Substitutions in a nanobody against an ArsR/SmtB family transcription factor

The target is an ArsR/SmtB family transcription factor from the Terrabacteria group.

Target sequence: MVTDDVFAVIAEATRRDILVSLRKGDKAVGELVQELEASQPTISKHLKVLPEADLVSMRAQGQKRYYTLNPKPLAGVASWLETFDVAS

Starting nanobody, numbered sequentially along the chain: EVQLVESGGGLVQPGGSLRLSCTASGMTSGILAMGWYRQAPGNQRELAATIFFGGRTNYADSVKGRFTISRDKNTVYLQMNSLKPEDTAVYYCHLRLDPGIYDYPDYWGQGTQVTVSS

Structure prediction before any mutation:
């Protein structure tokens, strides 16, 4: 597994859905499960992969764990897409 | 205000095809998912297809392999192939916005009739 390769990490659709859901603020696993209509084991699996590419961070608050989007690695993806002039 | 503009329904023979579209506008937050639910007379509204804006799709078992949902920006399309009489229903566009911690905004279209009969 290529753990810090942002392209490999975002190739999987569920991980992209998680990133989209996190655009507007932090969320706990239960919120992601409900919003994305996915199983908790599936969401938890992907939440272990996303930090490897620095796309998500976790913080504990009380008894819950919250996940936060870090969009910085996506800048490299955006730059790569620009080489193809796909906006027409 | 949030608006959903639906089109593409109608009457078709068994084995035929239709393409539904739904365009969302007027949102104050980002879209998480769009799709269609359907309701035949005497039945409850049931999922037909959903697309999440990261790209994941979800289909009811009864339509898998025959229906394809796709997205272009804030417009979603449902390509319905190999239509059967049991697909006859009103198809409601569904929009789920990113609600934050305190919002749960789901929106529904007015519905589009699809009738499959000879």
């Amino acid at each position: 597994m290529v753990t810090d390769d942002v392209f490999a990490v975002i190739a999987e659709a569920t991980r992209r859905d998680i990133l989209v859901s996190l655009r507007k603020g932090d969320k706990a696993v239960g919120e992601l499960v409900q919003e994305l209509e996915a199983s908790q084991p599936t969401i938890s699996k992907h939440l272990k992969v996303l930090p490897e590419a620095d796309l998500v961070s976790m913080r504990a608050q009380g008894q819950k764990r919250y996940y936060t989007l870090n969009p910085k690695p996506l800048a490299g993806v955006a730059s790569w897409l620009e080489t193809f002039d796909v906006a027409s | 205000e949030v608006q959903l503009v639906e089109s593409g329904g109608g009457l078709v023979q068994p084995g035929g095809s239709l393409r539904l579209s739904c365009t969302a506008s007027g949102m104050t937050s980002g879209i998480l998912a769009m799709g269609w639910y359907r309701q035949a007379p005497g039945n409850q509204r049931e999922l037909a297809a959903t697309i999440f804006f990261g790209g994941r799709t979800n289909y009811a078992d009864s339509v898998k392999g025959r229906f394809t949902i796709s997205r272009d920006k804030n417009t979603v399309y449902l390509q319905m192939n190999s239509l059967k009489p049991e697909d006859t229903a009103v198809y409601y566009c569904h929009l789920r916005l990113d609600p934050g911690i305190y919002d749960y905004p789901d929106y529904w279209g007015q519905g589009t009739q699809v009738t499959v009969s000879s």

All structures and outcomes here are a model's predictions, plausible but untested by experiment.

1. The first variant puts F52S and G54Y into the nanobody's CDR2. The starting design, our initial baseline, has no reliable placement on the target, so neither old residue has assignable contacts. The variant ranks worse. It too lacks a settled position, leaving the drop unexplained.

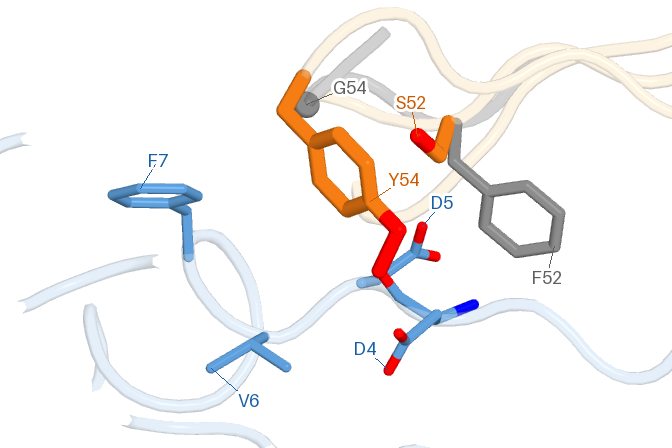
F52S and G54Y near target D4, D5, V6 and F7, with the old binder laid onto the new pose; old side chains are gray, new ones orange and target residues blue. Throughout, dashed lines are the polar contacts of just the one model drawn; the discussion ignores those that don't recur across predictions.

2. F52Y adds a hydroxyl and G55K a positive charge to CDR2, again where the old contacts are unknown. Predicted affinity is lower. The model still cannot place the nanobody, so it offers no structural reason.

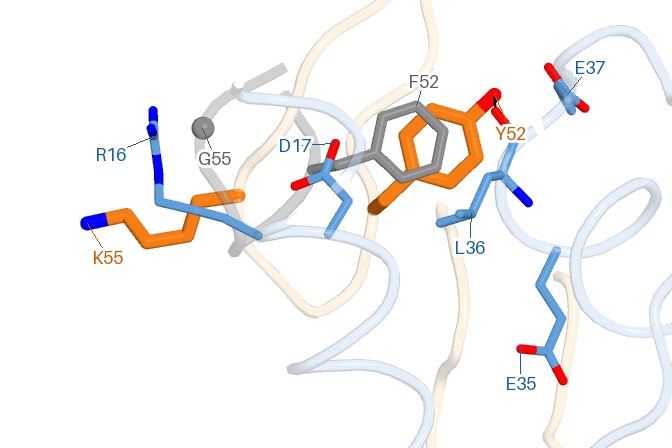
F52Y and G55K with target R16, D17, E35, L36 and E37.

3. R56Y removes a charge from CDR2, while P99N removes a rigid proline from CDR3. Neither old residue has a known partner. This variant is less likely to bind, by the model, and its placement is too uncertain to interpret.

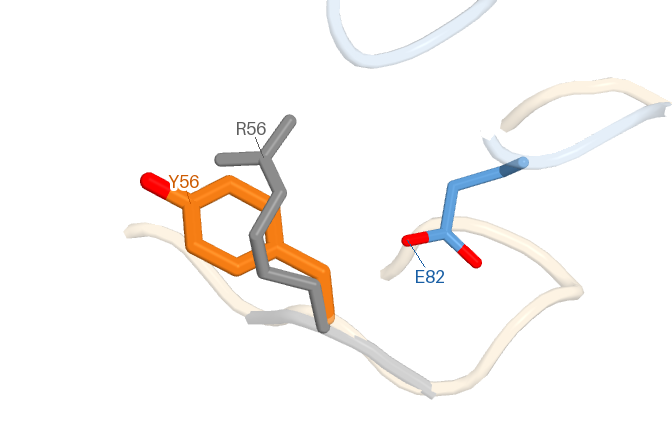
R56Y near target E82, with the old binder laid onto the new pose.

4. G30A in CDR1 and G100R in CDR3 replace two glycines with no established contacts. The variant ranks far better and becomes the baseline. The nanobody now takes a definite position, in which its R100 forms salt bridges with target D26 and E31, hydrogen bonds to the D26 backbone and rests against K27. Binder A30 only grazes target R23 and K24. Arginine's reach and charge plausibly suit this acidic patch, though the two substitutions are not tested separately.

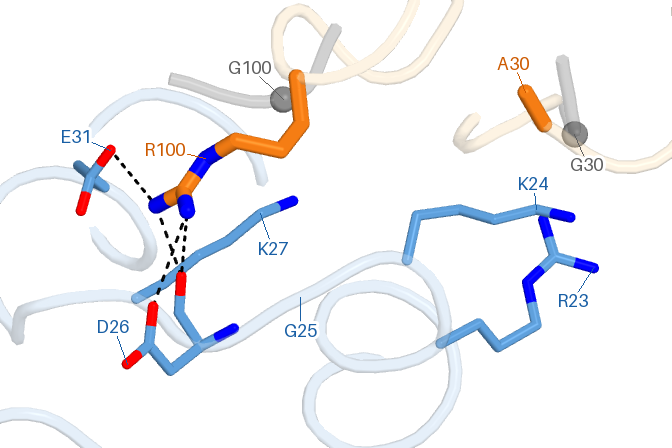
G30A and G100R with target R23 through K27 and E31.

5. P99I replaces the CDR3 proline that lies against target E35. Predicted affinity is far lower, and the baseline stands. The defined placement disappears, perhaps because, with these neighbors, the loop relies on proline's restricted backbone to hold its shape.

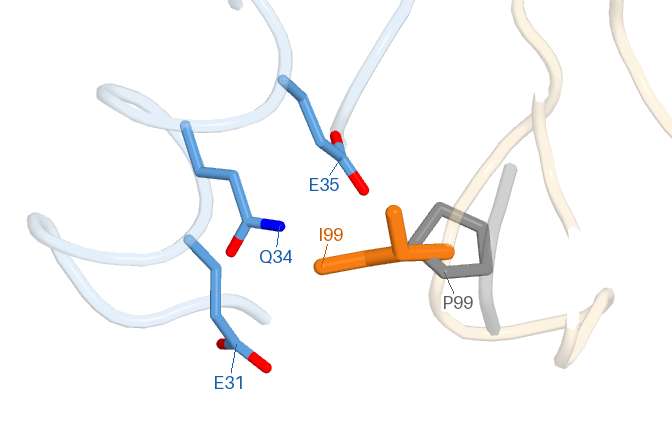
P99I with target E31, Q34 and E35.

6. This variant pairs P99I with L32I in CDR1. In the baseline, P99 touches target E35, and L32 touches target S21 and E35. The pair ranks better and is carried forward. I32 keeps the leucine's partners, while I99 lies against target K27 and E31 and makes a backbone hydrogen bond to E35. Binder R96 gains a hydrogen bond to the target's E35 backbone and binder D98 meets target K24, although R100 loses its salt bridge to target D26. Comparison with variant 5 shows that L32I makes I99 acceptable, possibly by altering how the loops fit around target E35.

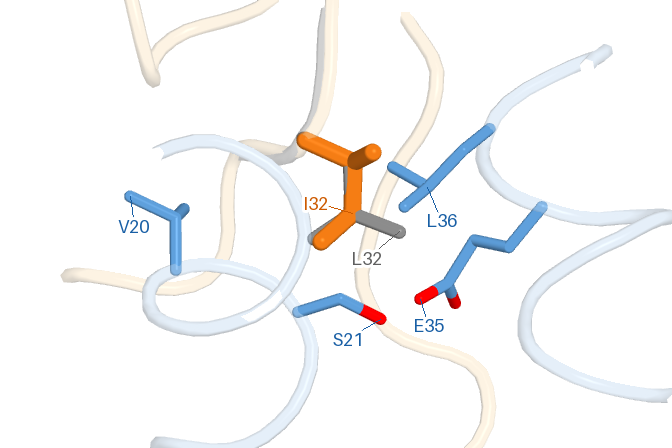
L32I with target V20, S21, E35 and L36.

7. G55A adds a methyl group to a CDR2 glycine whose backbone hydrogen bonds to target D17. By the model, the result is far less likely to bind. A55 loses that bond and only brushes target R16 and D17. Binder I31 also loses its bond to target R23, and D98 leaves target K24, despite some new packing elsewhere. The loop probably needs glycine's small size or backbone freedom to sit against this target helix.

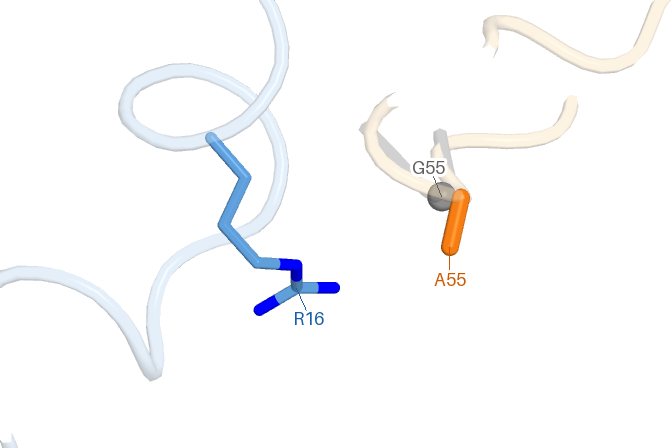
G55A beside target R16.

8. I99L and R100G change adjacent CDR3 residues. I99 contacts target K27, E31 and E35, while R100 lies along the target's K24 to K27 loop and pairs with E31. The variant ranks far worse and has no dependable placement. Losing the arginine side chain is a likely cause, but leucine's different branching may also matter.

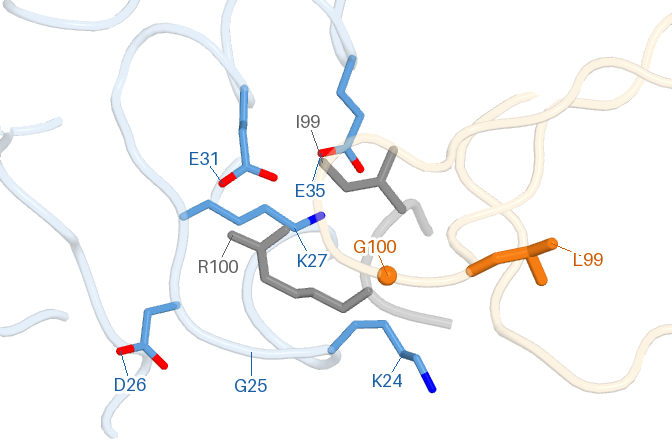
I99L and R100G with target K24 through K27, E31 and E35.

9. D98A removes a CDR3 carboxylate that touches target K24 and forms a salt bridge with K27, though it sits near the like-charged E35. Alongside it, R100E reverses the charge facing target E31. Predicted affinity is much lower. The model finds no convincing arrangement, consistent with losing charge pairing and pointing an acid at an acidic patch.

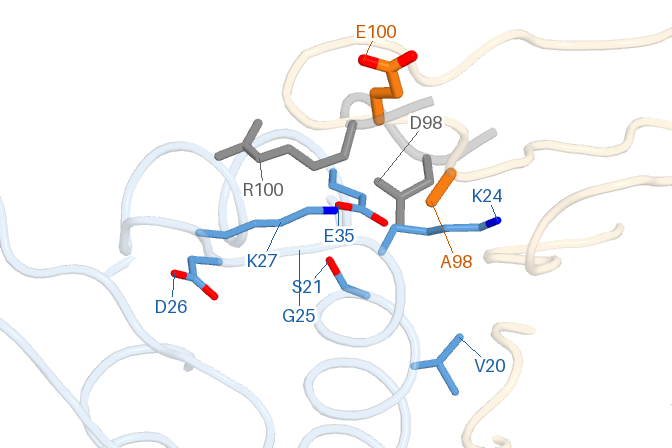
D98A and R100E with target V20, S21, K24 through K27 and E35.

10. I99V trims one carbon from the side chain that rests on target K27 and E31. The variant ranks far worse. V99 retains the backbone bond to target E35 and packs there, but no longer reaches K27 or E31, and binder R100 slips off target K24 and G25. Isoleucine's extra length seems to fill this space and help position its neighbor.

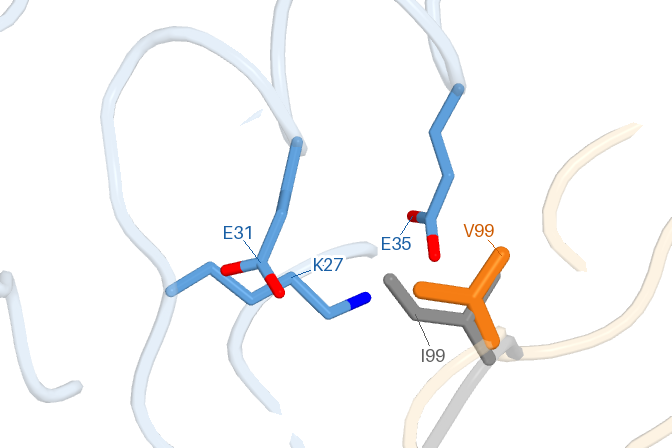
I99V with target K27, E31 and E35.

11. S29R alters a CDR1 residue whose backbone bonds to target R23, and R100F replaces the arginine paired with target E31. Binding is far less likely, by the model. Neither new residue holds a lasting contact. Binder I31 loses its bond to target R23, and I99 shifts from target E31 toward Q34 and E35. Phenylalanine cannot reproduce arginine's polar bonds, but either substitution could be responsible.

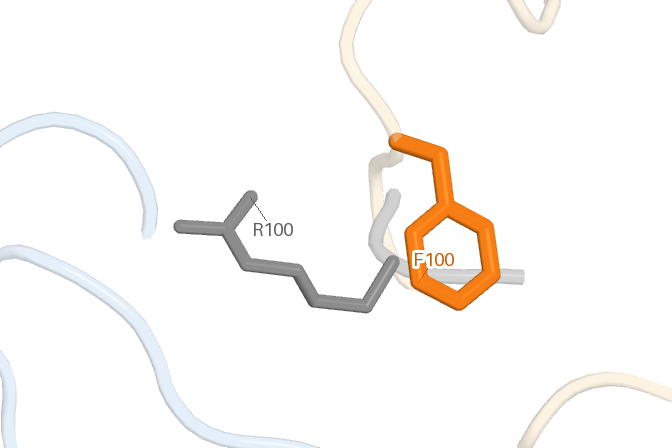
R100F, with the old binder laid onto the new pose and no target residue near enough to draw.

12. L97G removes a CDR3 side chain that only skims target E35. Predicted affinity is higher, making this the new baseline. G97 is just as peripheral; meanwhile binder A30 settles against target K24, and R100 loses contact with target G25. These shifts do not clearly explain the gain, though glycine may let the loop relax.

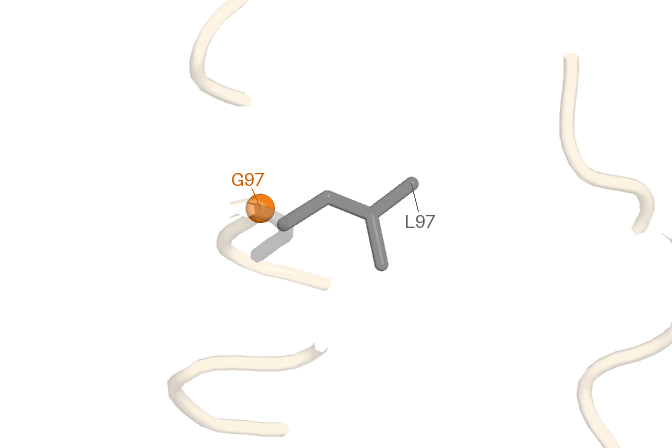
L97G, with no target residue near enough to draw.

13. I32L and I99P restore two starting residues. In the baseline, I32 touches target S21 and E35, and I99 spans target K27, E31 and E35. The reversion ranks far worse. L32 adds a contact with target V20, but P99 keeps only the packing against E35, and binder R96 loses a bond to the target's Q34 backbone. Proline has no backbone NH to donate, which may explain the missing bond to E35 and part of the drop.

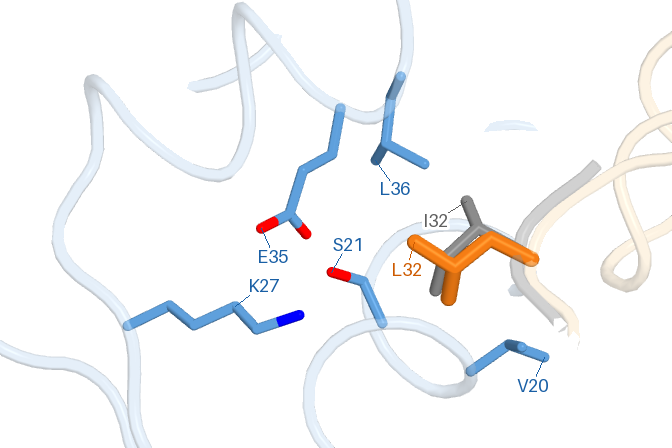
I32L with target V20, S21, K27, E35 and L36.

14. D98H replaces the aspartate that touches target K24 and pairs with K27, close to E35. This variant is much less likely to bind, by the model, and its position becomes uncertain. The salt bridge probably matters more than any repulsion from target E35, although histidine's bulk could also interfere.

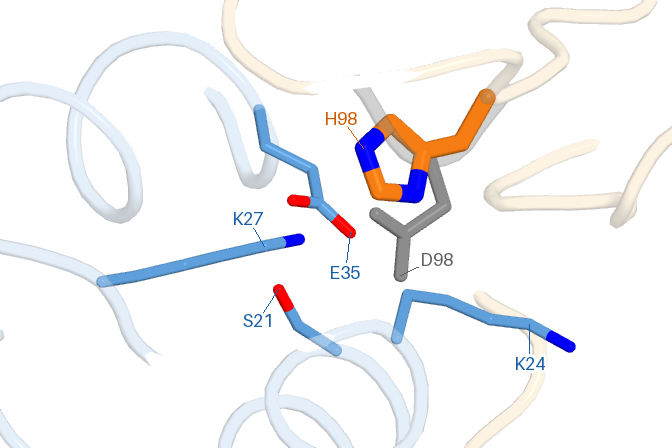
D98H with target S21, K24, K27 and E35.

15. I31Y enlarges a CDR1 residue whose backbone bonds to target R23, and G97D puts an acid where glycine skims target E35. Predicted affinity is far lower. Y31 only grazes target V20 and R23, and D97 finds no stable partner. Binder F53 gains contact with target V20, but S29, R96 and I99 lose their holds on target R23, Q34 and K27, respectively. The ring may displace CDR1, or the acid may disturb CDR3.

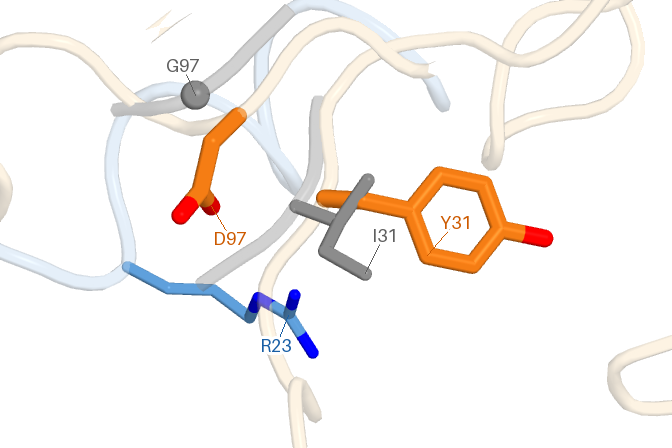
I31Y and G97D with target R23.

16. I31D and R100Y replace the residue bonded to target R23 and the arginine that engages target D26 and E31. The variant ranks far worse, and the model cannot place it reliably. Loss of the arginine's charge may contribute, but its effect cannot be separated from that of the new CDR1 acid.

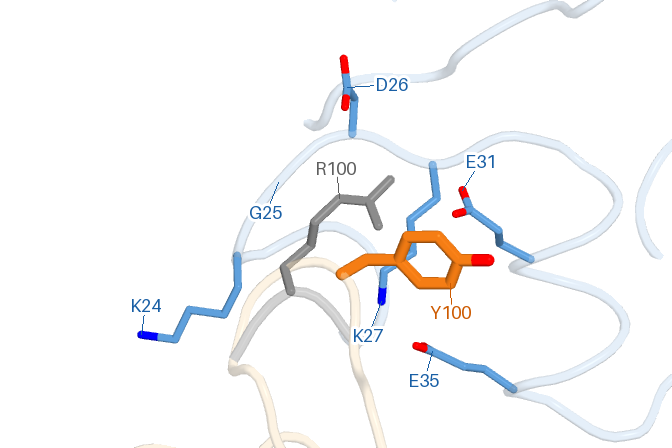
R100Y with target K24 through K27, E31 and E35, the variant laid onto the earlier design's pose.

17. G97N and I101Y change CDR3 residues that lightly meet target E35 and rest on target K24, respectively. Predicted affinity is lower. Both new residues keep those partners, but binder R96, D98 and I99 lose contacts with target Q34, K24 and K27, in that order. Added bulk or reduced flexibility may shift the loop.

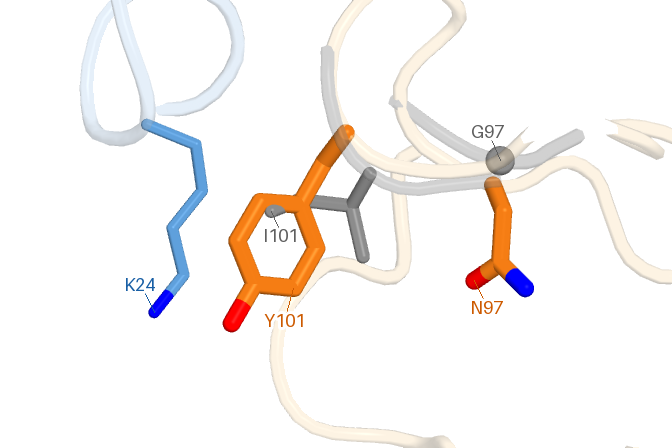
G97N and I101Y with target K24.

18. A30Q lengthens the side chain lying against target K24, while R100H shortens the one reaching target D26 and E31. By the model, binding is far less likely. No trustworthy placement emerges. Histidine, mostly uncharged at neutral pH, is probably a poor stand-in for arginine, and glutamine may crowd CDR1.

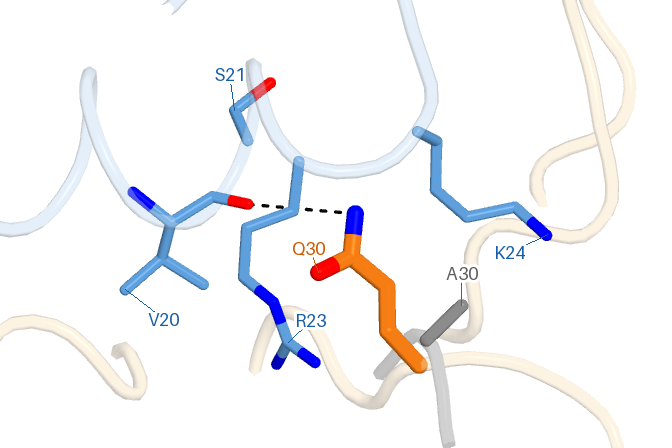
A30Q with target V20, S21, R23 and K24.

The best design is variant 12, which carries G30A, L32I, L97G, P99I and G100R and ranks far better than the start.

Final nanobody: EVQLVESGGGLVQPGGSLRLSCTASGMTSAIIAMGWYRQAPGNQRELAATIFFGGRTNYADSVKGRFTISRDKNTVYLQMNSLKPEDTAVYYCHLRGDIRIYDYPDYWGQGTQVTVSS

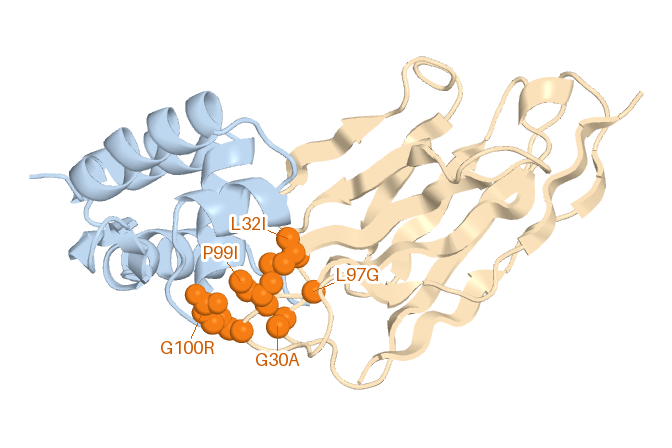
The final complex, with the target pale blue, the binder pale orange and side chains that differ from the start as orange spheres.

The predictions favor a CDR3 that complements the target's mixed charges: an aspartate at binder position 98 for target K27, and an arginine at 100 for target E31 and the D26 backbone. Every replacement of R100 ranks far worse, though each comes with another substitution. Between these charges, the model prefers isoleucine at 99, provided that 32 is also isoleucine, and it favors glycine at 97. Binder R96, never varied, pairs with target E37 and bonds to the Q34 and E35 backbones.

In the other loops, the favored design relies heavily on close backbone approach. Binder S29 and I31 bond to target R23, with the small A30 joining CDR3's I101 against target K24. Binder G54 and G55 bond to the target helix around D17, supported by the aromatic F52 and a salt bridge from R56. The predictions argue against adding a side chain at 55, shortening I99 or giving up the charges at 98 and 100, and, less certainly, against added bulk at 29 to 31, 97 and 101.